User: What surface does this nanobody cover on its target, an archaeal BFD-like [2Fe-2S]-binding domain-containing protein?

Target: MTSTVKVNMRVCDKKCRITATHKENGDLIEIVSDCSKLQKMGEDLKEVSSDDIMDVYHSRIMSPEVRGNVCFECLAVPAVFNAAWLEEGMISKNLARKSGSNSVEFDEL

Starting binder: EVQLVESGGRLVRTGGSLRLSCAASGFTSDIYAMGWFRQAPGKEREVVAAITVVGGLTWHADSVKGRFTISRDNAKNTVYLQMNSLKPEDTAVYYCAAGRSGSIYESSVLYWGQGTQVTVSS

Modelled complex:
Amino acid sequence: MTSTVKVNMRVCDKKCRITATHKENGDLIEIVSDCSKLQKMGEDLKEVSSDDIMDVYHSRIMSPEVRGNVCFECLAVPAVFNAAWLEEGMISKNLARKSGSNSVEFDEL
Amino acid sequence: EVQLVESGGRLVRTGGSLRLSCAASGFTSDIYAMGWFRQAPGKEREVVAAITVVGGLTWHADSVKGRFTISRDNAKNTVYLQMNSLKPEDTAVYYCAAGRSGSIYESSVLYWGQGTQVTVSS
């Protein structure tokens, strides 16, 4: 069983699809993107542990070693958490289906 | 309303073992994780272990890793904390907790049990 989230970064015109697959005490992670920085992150992040998912302030997902040169404004990094959380039921699948998406929208400029 | 009832706390000697139980009733769709916190005299309450309701992922604090194990039964209404190799510093009131996320942070807890005393003697 798997959960997938998509990211559309309009400012750089890059897209990303992140799939989390449950495994014992963690998730396998697949990152597919036309962004080379996210491709590199995907090579360095094949799985996340329950520590990475449940202890967000000490998660490898946020570490310099995993993030590398991924832009700080990129929504793909938090999307890794969301994919794992969705797969593990830490986000209600019914609520996710009803909501469709979360967004950061540029407003009064 | 969700009610959490802990049991199993008692006096044990150093090196001993103990199993805590937390029975949940009134479970709602907004509960995604359960866990154990503890509060020693004069200290702030701290997280000990947590388990996600759906995926069964577990997390344990560094101070208890290898000694304590959180688990959940097949009925999924009861969580356990198996406590091995107990030390005097494990003496505390242990609270069962339930919340909306698998977060190990107290701010994510929606419901608390009343607590059960564990005392580890020299």

Reply: It covers a patch around the target's Met54 and Met90, bordered by Asn25 and the acidic Asp51, Asp55 and Glu88. Numbering is sequential along each chain and follows no antibody scheme. All structures and outcomes here are computed predictions, and real binding may differ.

User: What does Ala50Leu + Gly102Leu do in the first round?

Reply: The pair is predicted to be harmful, so the starting design stays. Both small binder residues graze the target's Met54, and Gly102 also brushes Met90. With two leucines, the binder cannot be placed reliably, perhaps because there is too little room.

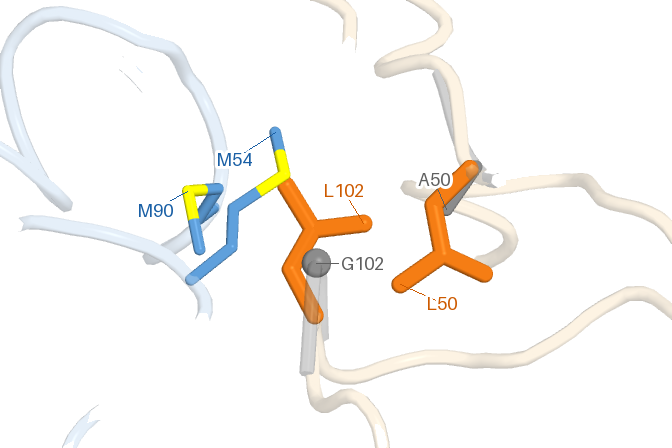
Ala50Leu + Gly102Leu is shown with old side chains in gray, new ones in orange, and the target's Met54 and Met90 in blue. Each close-up shows one of several predicted models, with close polar atoms joined by dashes; the text follows the consensus of the predictions, so the two can differ.

User: What about Thr58Phe?

Reply: This CDR2 mutation is predicted to be helpful and is carried forward. Position 58 keeps its backbone hydrogen bond to the target's Ser50 and gains another to Asn25, against which it now packs. That seems to outweigh the lost contact between binder Val54 and target Gly89.

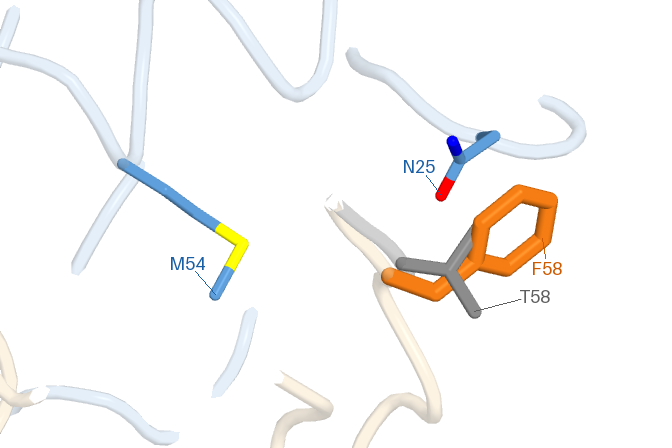
Thr58Phe is shown with the target's Asn25 and Met54.

User: And Gly55Asp + Tyr105Phe?

Reply: Together they are predicted to be very harmful and are dropped. Binder Gly55 lies beside target Glu88, while Tyr105 in CDR3 hydrogen-bonds to target Asp55 and the backbone of Val56 and Tyr57. The variant has no dependable placement. Repulsion from Glu88 is plausible, but this round cannot separate the mutations.

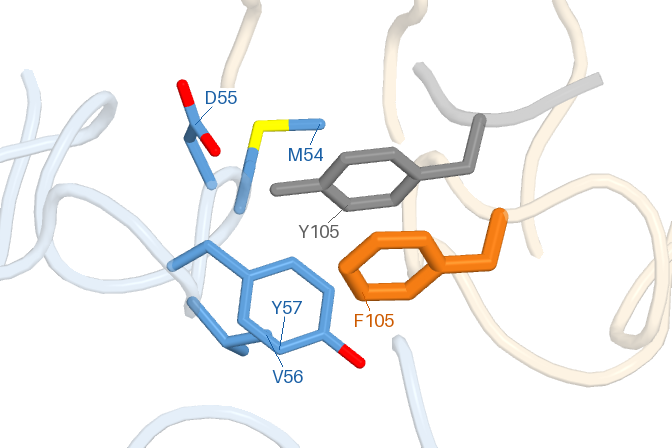
Tyr105Phe appears beside the target's Asp55, Val56 and Tyr57.

User: How does Ala33Ile + Gly55Thr fare?

Reply: It is predicted to be helpful, giving the best design so far. In CDR1, Ile33 reaches the target's Met54 and Met90, where alanine makes no lasting contact. Binder Thr55 turns a glancing touch on target Glu88 into packing and a hydrogen bond, and binder Val54 regains target Gly89. Either mutation could account for the gain.

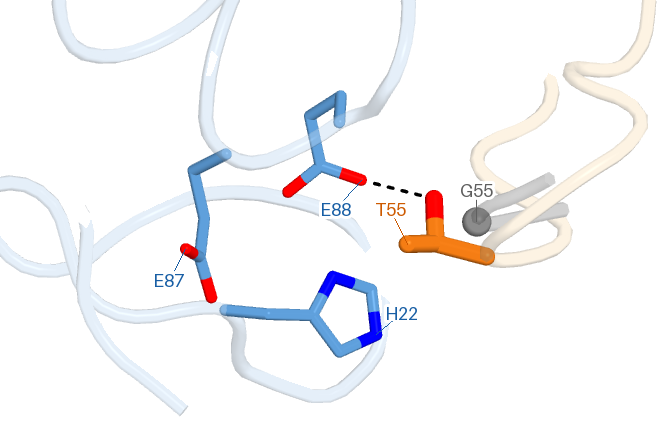
Gly55Thr is shown with the target's His22, Glu87 and Glu88.

User: What if Phe58Thr restores the original residue there?

Reply: The reversal is predicted to be harmful, so Phe58 stays. Threonine holds the backbone bond to target Ser50 but loses both the bond and the packing with Asn25, which supports the value of that contact.

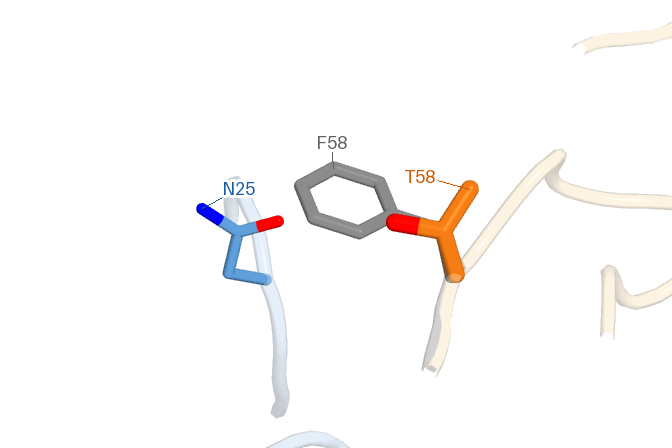
Phe58Thr appears beside the target's Asn25.

User: What comes of Val54Asp + Ser103Ile?

Reply: This pair is predicted to be helpful, and both are kept. Binder residue 54 rests on target Gly89 before and after, and neither residue at 103 holds a target contact, so the contacts leave the gain unexplained. Attraction between the new aspartate and the target's nearby Lys93 is one possibility.

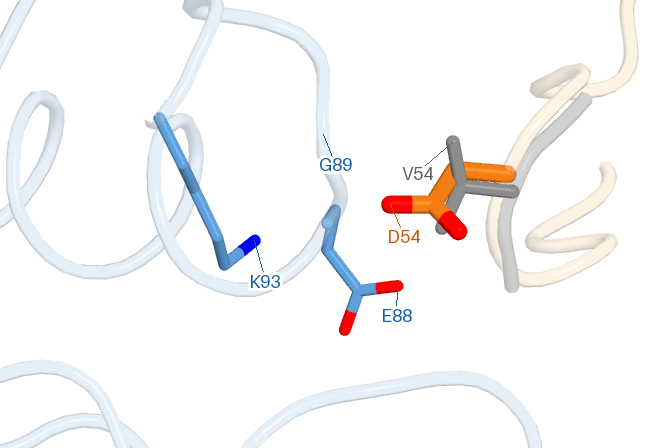
Val54Asp is shown with the target's Glu88, Gly89 and Lys93.

User: And Thr52Val?

Reply: It is predicted to be harmful and is set aside. Both of these similarly shaped side chains pack from CDR2 against target Met90, and binder Ile33 even picks up contact with target Met54. The threonine hydroxyl may matter, though the contacts do not show why.

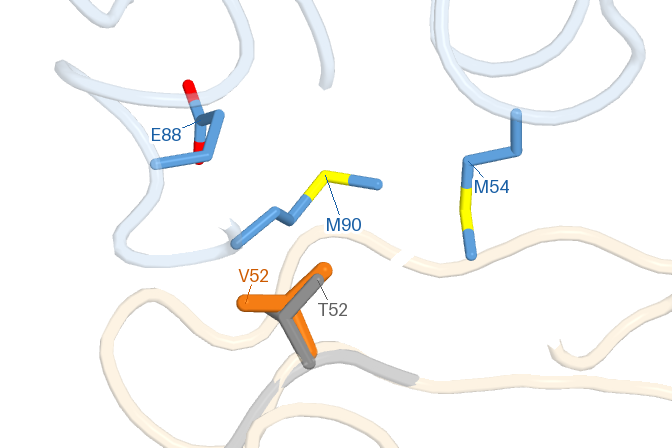
Thr52Val appears among the target's Met54, Glu88 and Met90.

User: What does Phe58Leu do?

Reply: Leucine is predicted to be harmful here, so phenylalanine remains. The backbone bond to target Ser50 survives, but the Asn25 contacts vanish, and binder Leu57 loses target Ile53. Hydrophobicity alone seems insufficient, and a flat ring may lie better against the asparagine's amide.

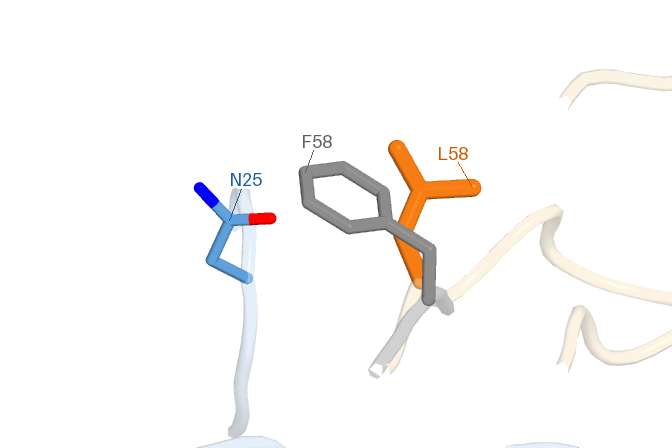
Phe58Leu is shown beside the target's Asn25.

User: How about Phe58Gln + Ile104Lys?

Reply: This combination is predicted to be very harmful and is discarded. Binder Gln58 loses target Asn25. In CDR3, Ile104 lies against target Met54 and Asp55, whereas lysine forms a salt bridge with Asp55 but leaves Met54. Binder Tyr105 also sheds hydrogen bonds. The new charge pair apparently cannot repay the combined losses.

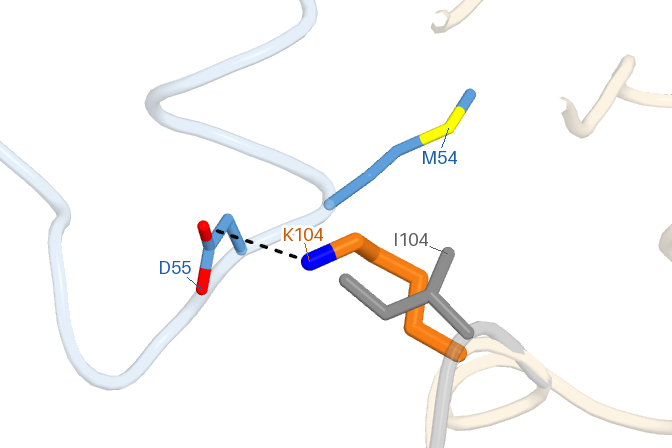
Ile104Lys appears with the target's Met54 and Asp55.

User: What happens with Gly56Glu + Leu57Val?

Reply: They are predicted to be severely harmful, and neither is kept. In CDR2, Gly56 only skims target Asn25, but Leu57 spans the target's Asn25, Ser50, Ile53, Met54 and Glu88. The variant's position is uncertain. Valine may be too short for that site, or glutamate may be unwelcome near an acidic surface.

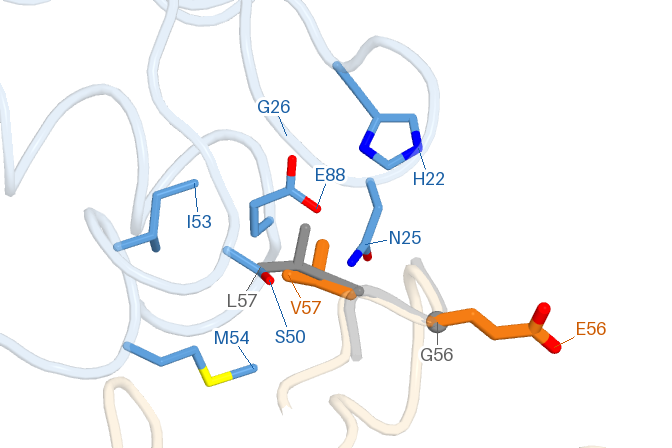
Gly56Glu + Leu57Val is laid onto the earlier pose, with target residues including Asn25, Ile53, Met54 and Glu88.

User: And Ile104Arg + Tyr105Pro?

Reply: The change is predicted to be harmful and is not adopted. Binder Arg104 trades packing on target Met54 and Asp55 for a salt bridge to Asp55, while Pro105 keeps none of tyrosine's contacts. Binder Ile33 and Ser101 also lose target Met90, suggesting a wider disturbance.

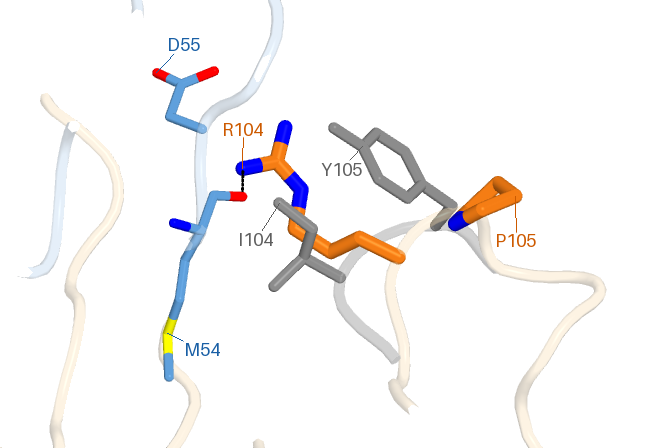
Ile104Arg + Tyr105Pro is shown near target Met54 and Asp55, with the old binder laid onto the new pose.

User: What about Ile33Phe + Ile104Val?

Reply: These are predicted to be harmful, so both isoleucines stay. Binder Phe33 loses target Met90, as do Tyr32 and Ser101. The shorter Val104 retains target Met54 but not Asp55. Poor fit at either position could be responsible.

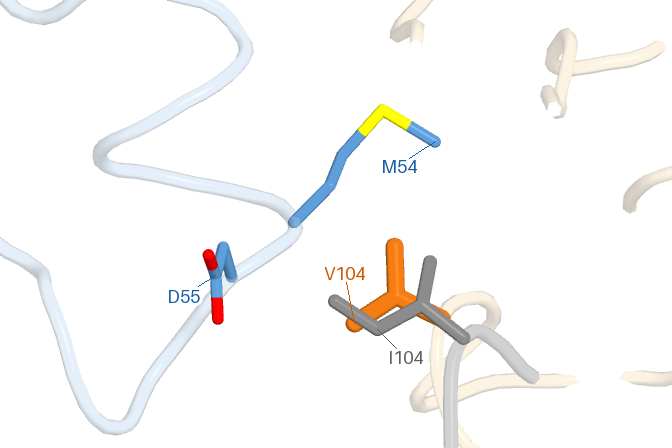
Ile104Val appears beside the target's Met54 and Asp55.

User: How does Tyr32Leu do?

Reply: This CDR1 mutation is predicted to be helpful and joins the best design so far. Tyrosine touches the target's Met90 and Ser92, while leucine touches Met90 and Ile91. Swapping a polar partner for a hydrophobic one probably gives a better match along this target loop.

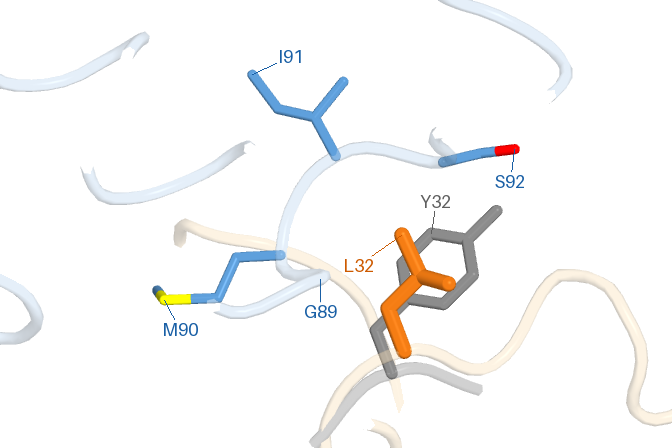
Tyr32Leu is shown with the target's Met90, Ile91 and Ser92.

User: And Leu32Tyr + Ile104His?

Reply: That pairing is predicted to be very harmful and is dropped. Binder Tyr32 leaves target Met90 and Ile91 for Ser92. Unlike isoleucine, His104 scarcely reaches target Met54 and Asp55, and binder Tyr105 loses hydrogen bonds. Weaker hydrophobic packing in both loops is a likely cause.

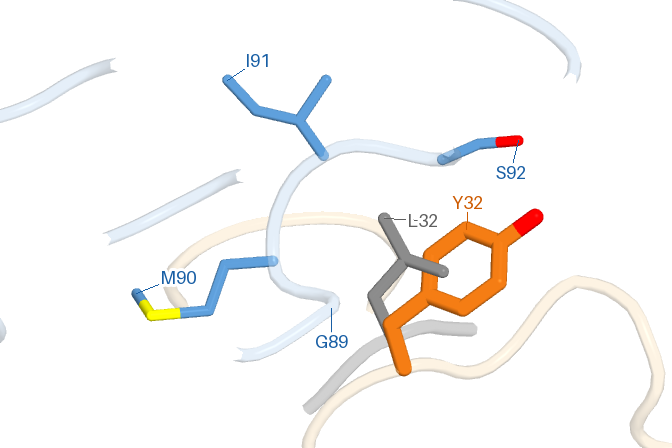
Leu32Tyr appears with the target's Met90, Ile91 and Ser92.

User: What does Thr55His + Phe58Thr give?

Reply: It is predicted to be strongly harmful, so nothing changes. Binder His55 gives up target Glu88 for hydrogen bonds to His22 and the Glu87 backbone, while Thr58 loses target Asn25. Since Phe58Thr is unfavorable alone, histidine's share is unclear.

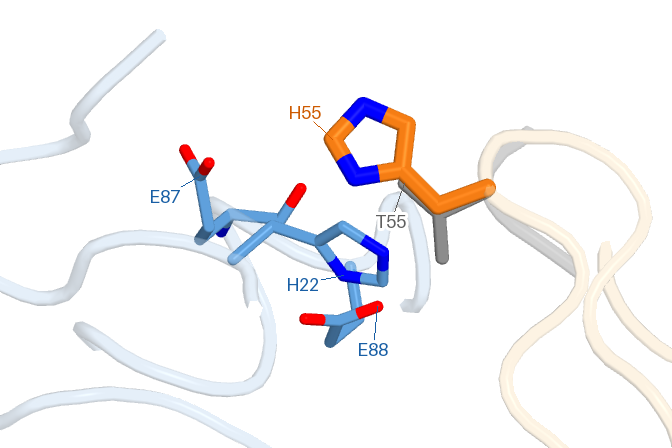
Thr55His is shown among the target's His22, Glu87 and Glu88.

User: And Thr55Gly + Phe58Thr?

Reply: This double reversal is also predicted to be very harmful and is discarded. Binder Gly55 loses target Glu88, and binder Asp54 loses both target Gly89 and a salt bridge it makes with Lys93 in the best design so far. Thr58 does hydrogen-bond to target Asn25 here, but lacks the ring's packing.

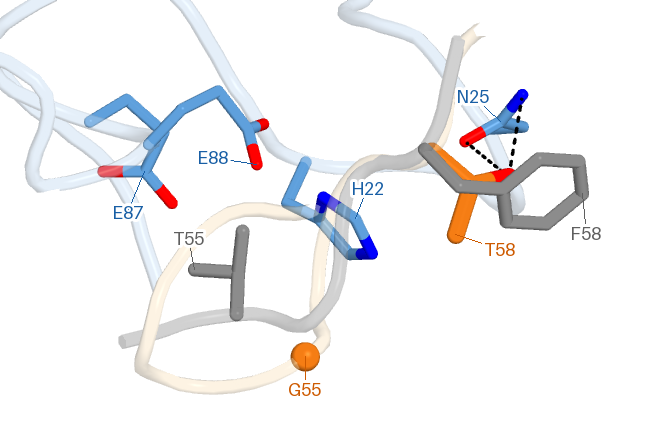
Thr55Gly + Phe58Thr appears with the target's His22, Asn25, Glu87 and Glu88.

User: What about Ser101Trp + Tyr105Arg?

Reply: Together these CDR3 mutations are predicted to be harmful and are left out. Ser101 nestles against target Trp85 and Met90, with a backbone-to-backbone hydrogen bond to Met90. Tryptophan, possibly too bulky, only grazes Met90 and Ile91. Binder Arg105 still meets target Tyr57, but without tyrosine's hydrogen bonds.

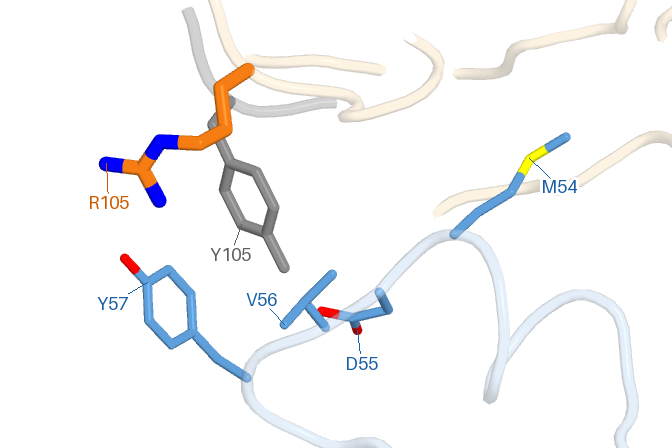
Tyr105Arg is shown with the target's Asp55, Val56 and Tyr57.

User: What does Tyr105Phe do alone?

Reply: It is predicted to be harmless, leaving things about level, so Tyr105 stays. Phenylalanine loses the hydrogen bonds but lies against target Val56 and Tyr57, suggesting that the ring matters more than the hydroxyl. This points to Gly55Asp as the trouble in the third round, although the surrounding design differs.

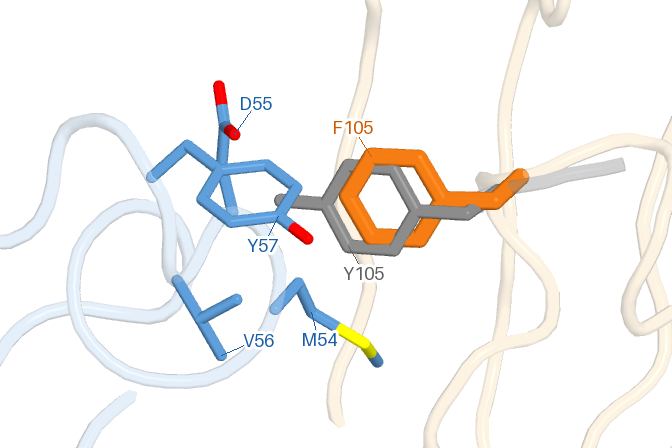
Tyr105Phe appears with the target's Asp55, Val56 and Tyr57.

User: And Asp54His + Gly56Ser?

Reply: The pair is predicted to be very harmful and is rejected. Binder His54 loses the salt bridge to target Lys93 and only brushes Glu88 and Gly89. Ser56, like glycine, hardly touches target Asn25. The lost charge may be responsible, or the binder's loop may need glycine's flexibility.

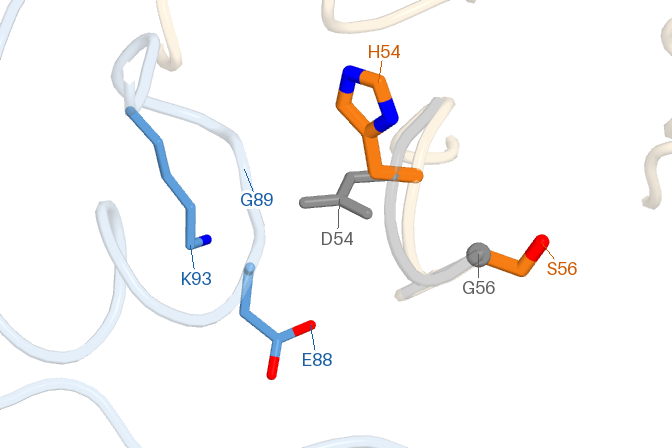
Asp54His + Gly56Ser is shown near the target's Glu88, Gly89 and Lys93.

User: Which design is best overall?

Reply: It carries Tyr32Leu + Ala33Ile + Val54Asp + Gly55Thr + Thr58Phe + Ser103Ile. It is predicted to be far better than the start, with a confidently modelled interface.

Final binder: EVQLVESGGRLVRTGGSLRLSCAASGFTSDILIMGWFRQAPGKEREVVAAITVDTGLFWHADSVKGRFTISRDNAKNTVYLQMNSLKPEDTAVYYCAAGRSGIIYESSVLYWGQGTQVTVSS

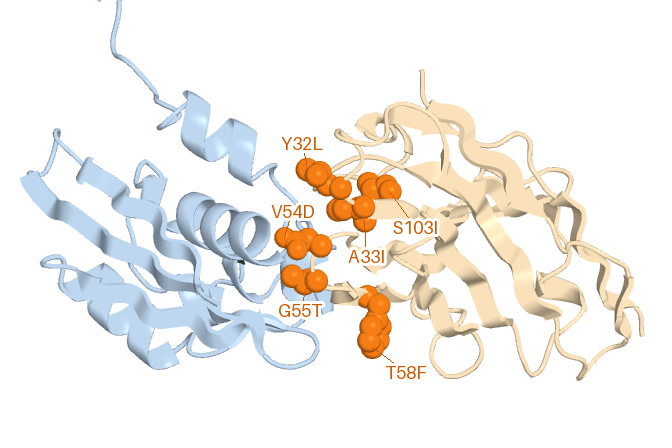
The whole final complex shows the target in pale blue and the binder in pale orange, with side chains that differ from the start as orange spheres.

User: What does this target want from a binder?

Reply: The predictions favor medium-sized hydrophobic side chains over the target's methionines: Leu32 and Ile33 on Met90, and Leu57 and Ile104 on Met54. The binder's smaller Thr52 and Ser101 also fit against Met90. Aromatic rings suit the edges, with Phe58 on target Asn25 and tyrosine or phenylalanine at 105 on target Tyr57. Polar partners complete the interface: binder Thr55 with target Glu88, binder Asp54 with target Lys93, and the binder's untested Trp59 and framework Lys65 with target Asp51.

The predictions argue most directly against valine at binder position 52 and threonine or leucine at 58. Less certainly, because the mutations come in pairs, they disfavor extra bulk at 33, 50, 101 and 102, acidic residues at 55 and 56, shortening Leu57, and trading Ile104's packing for a charge.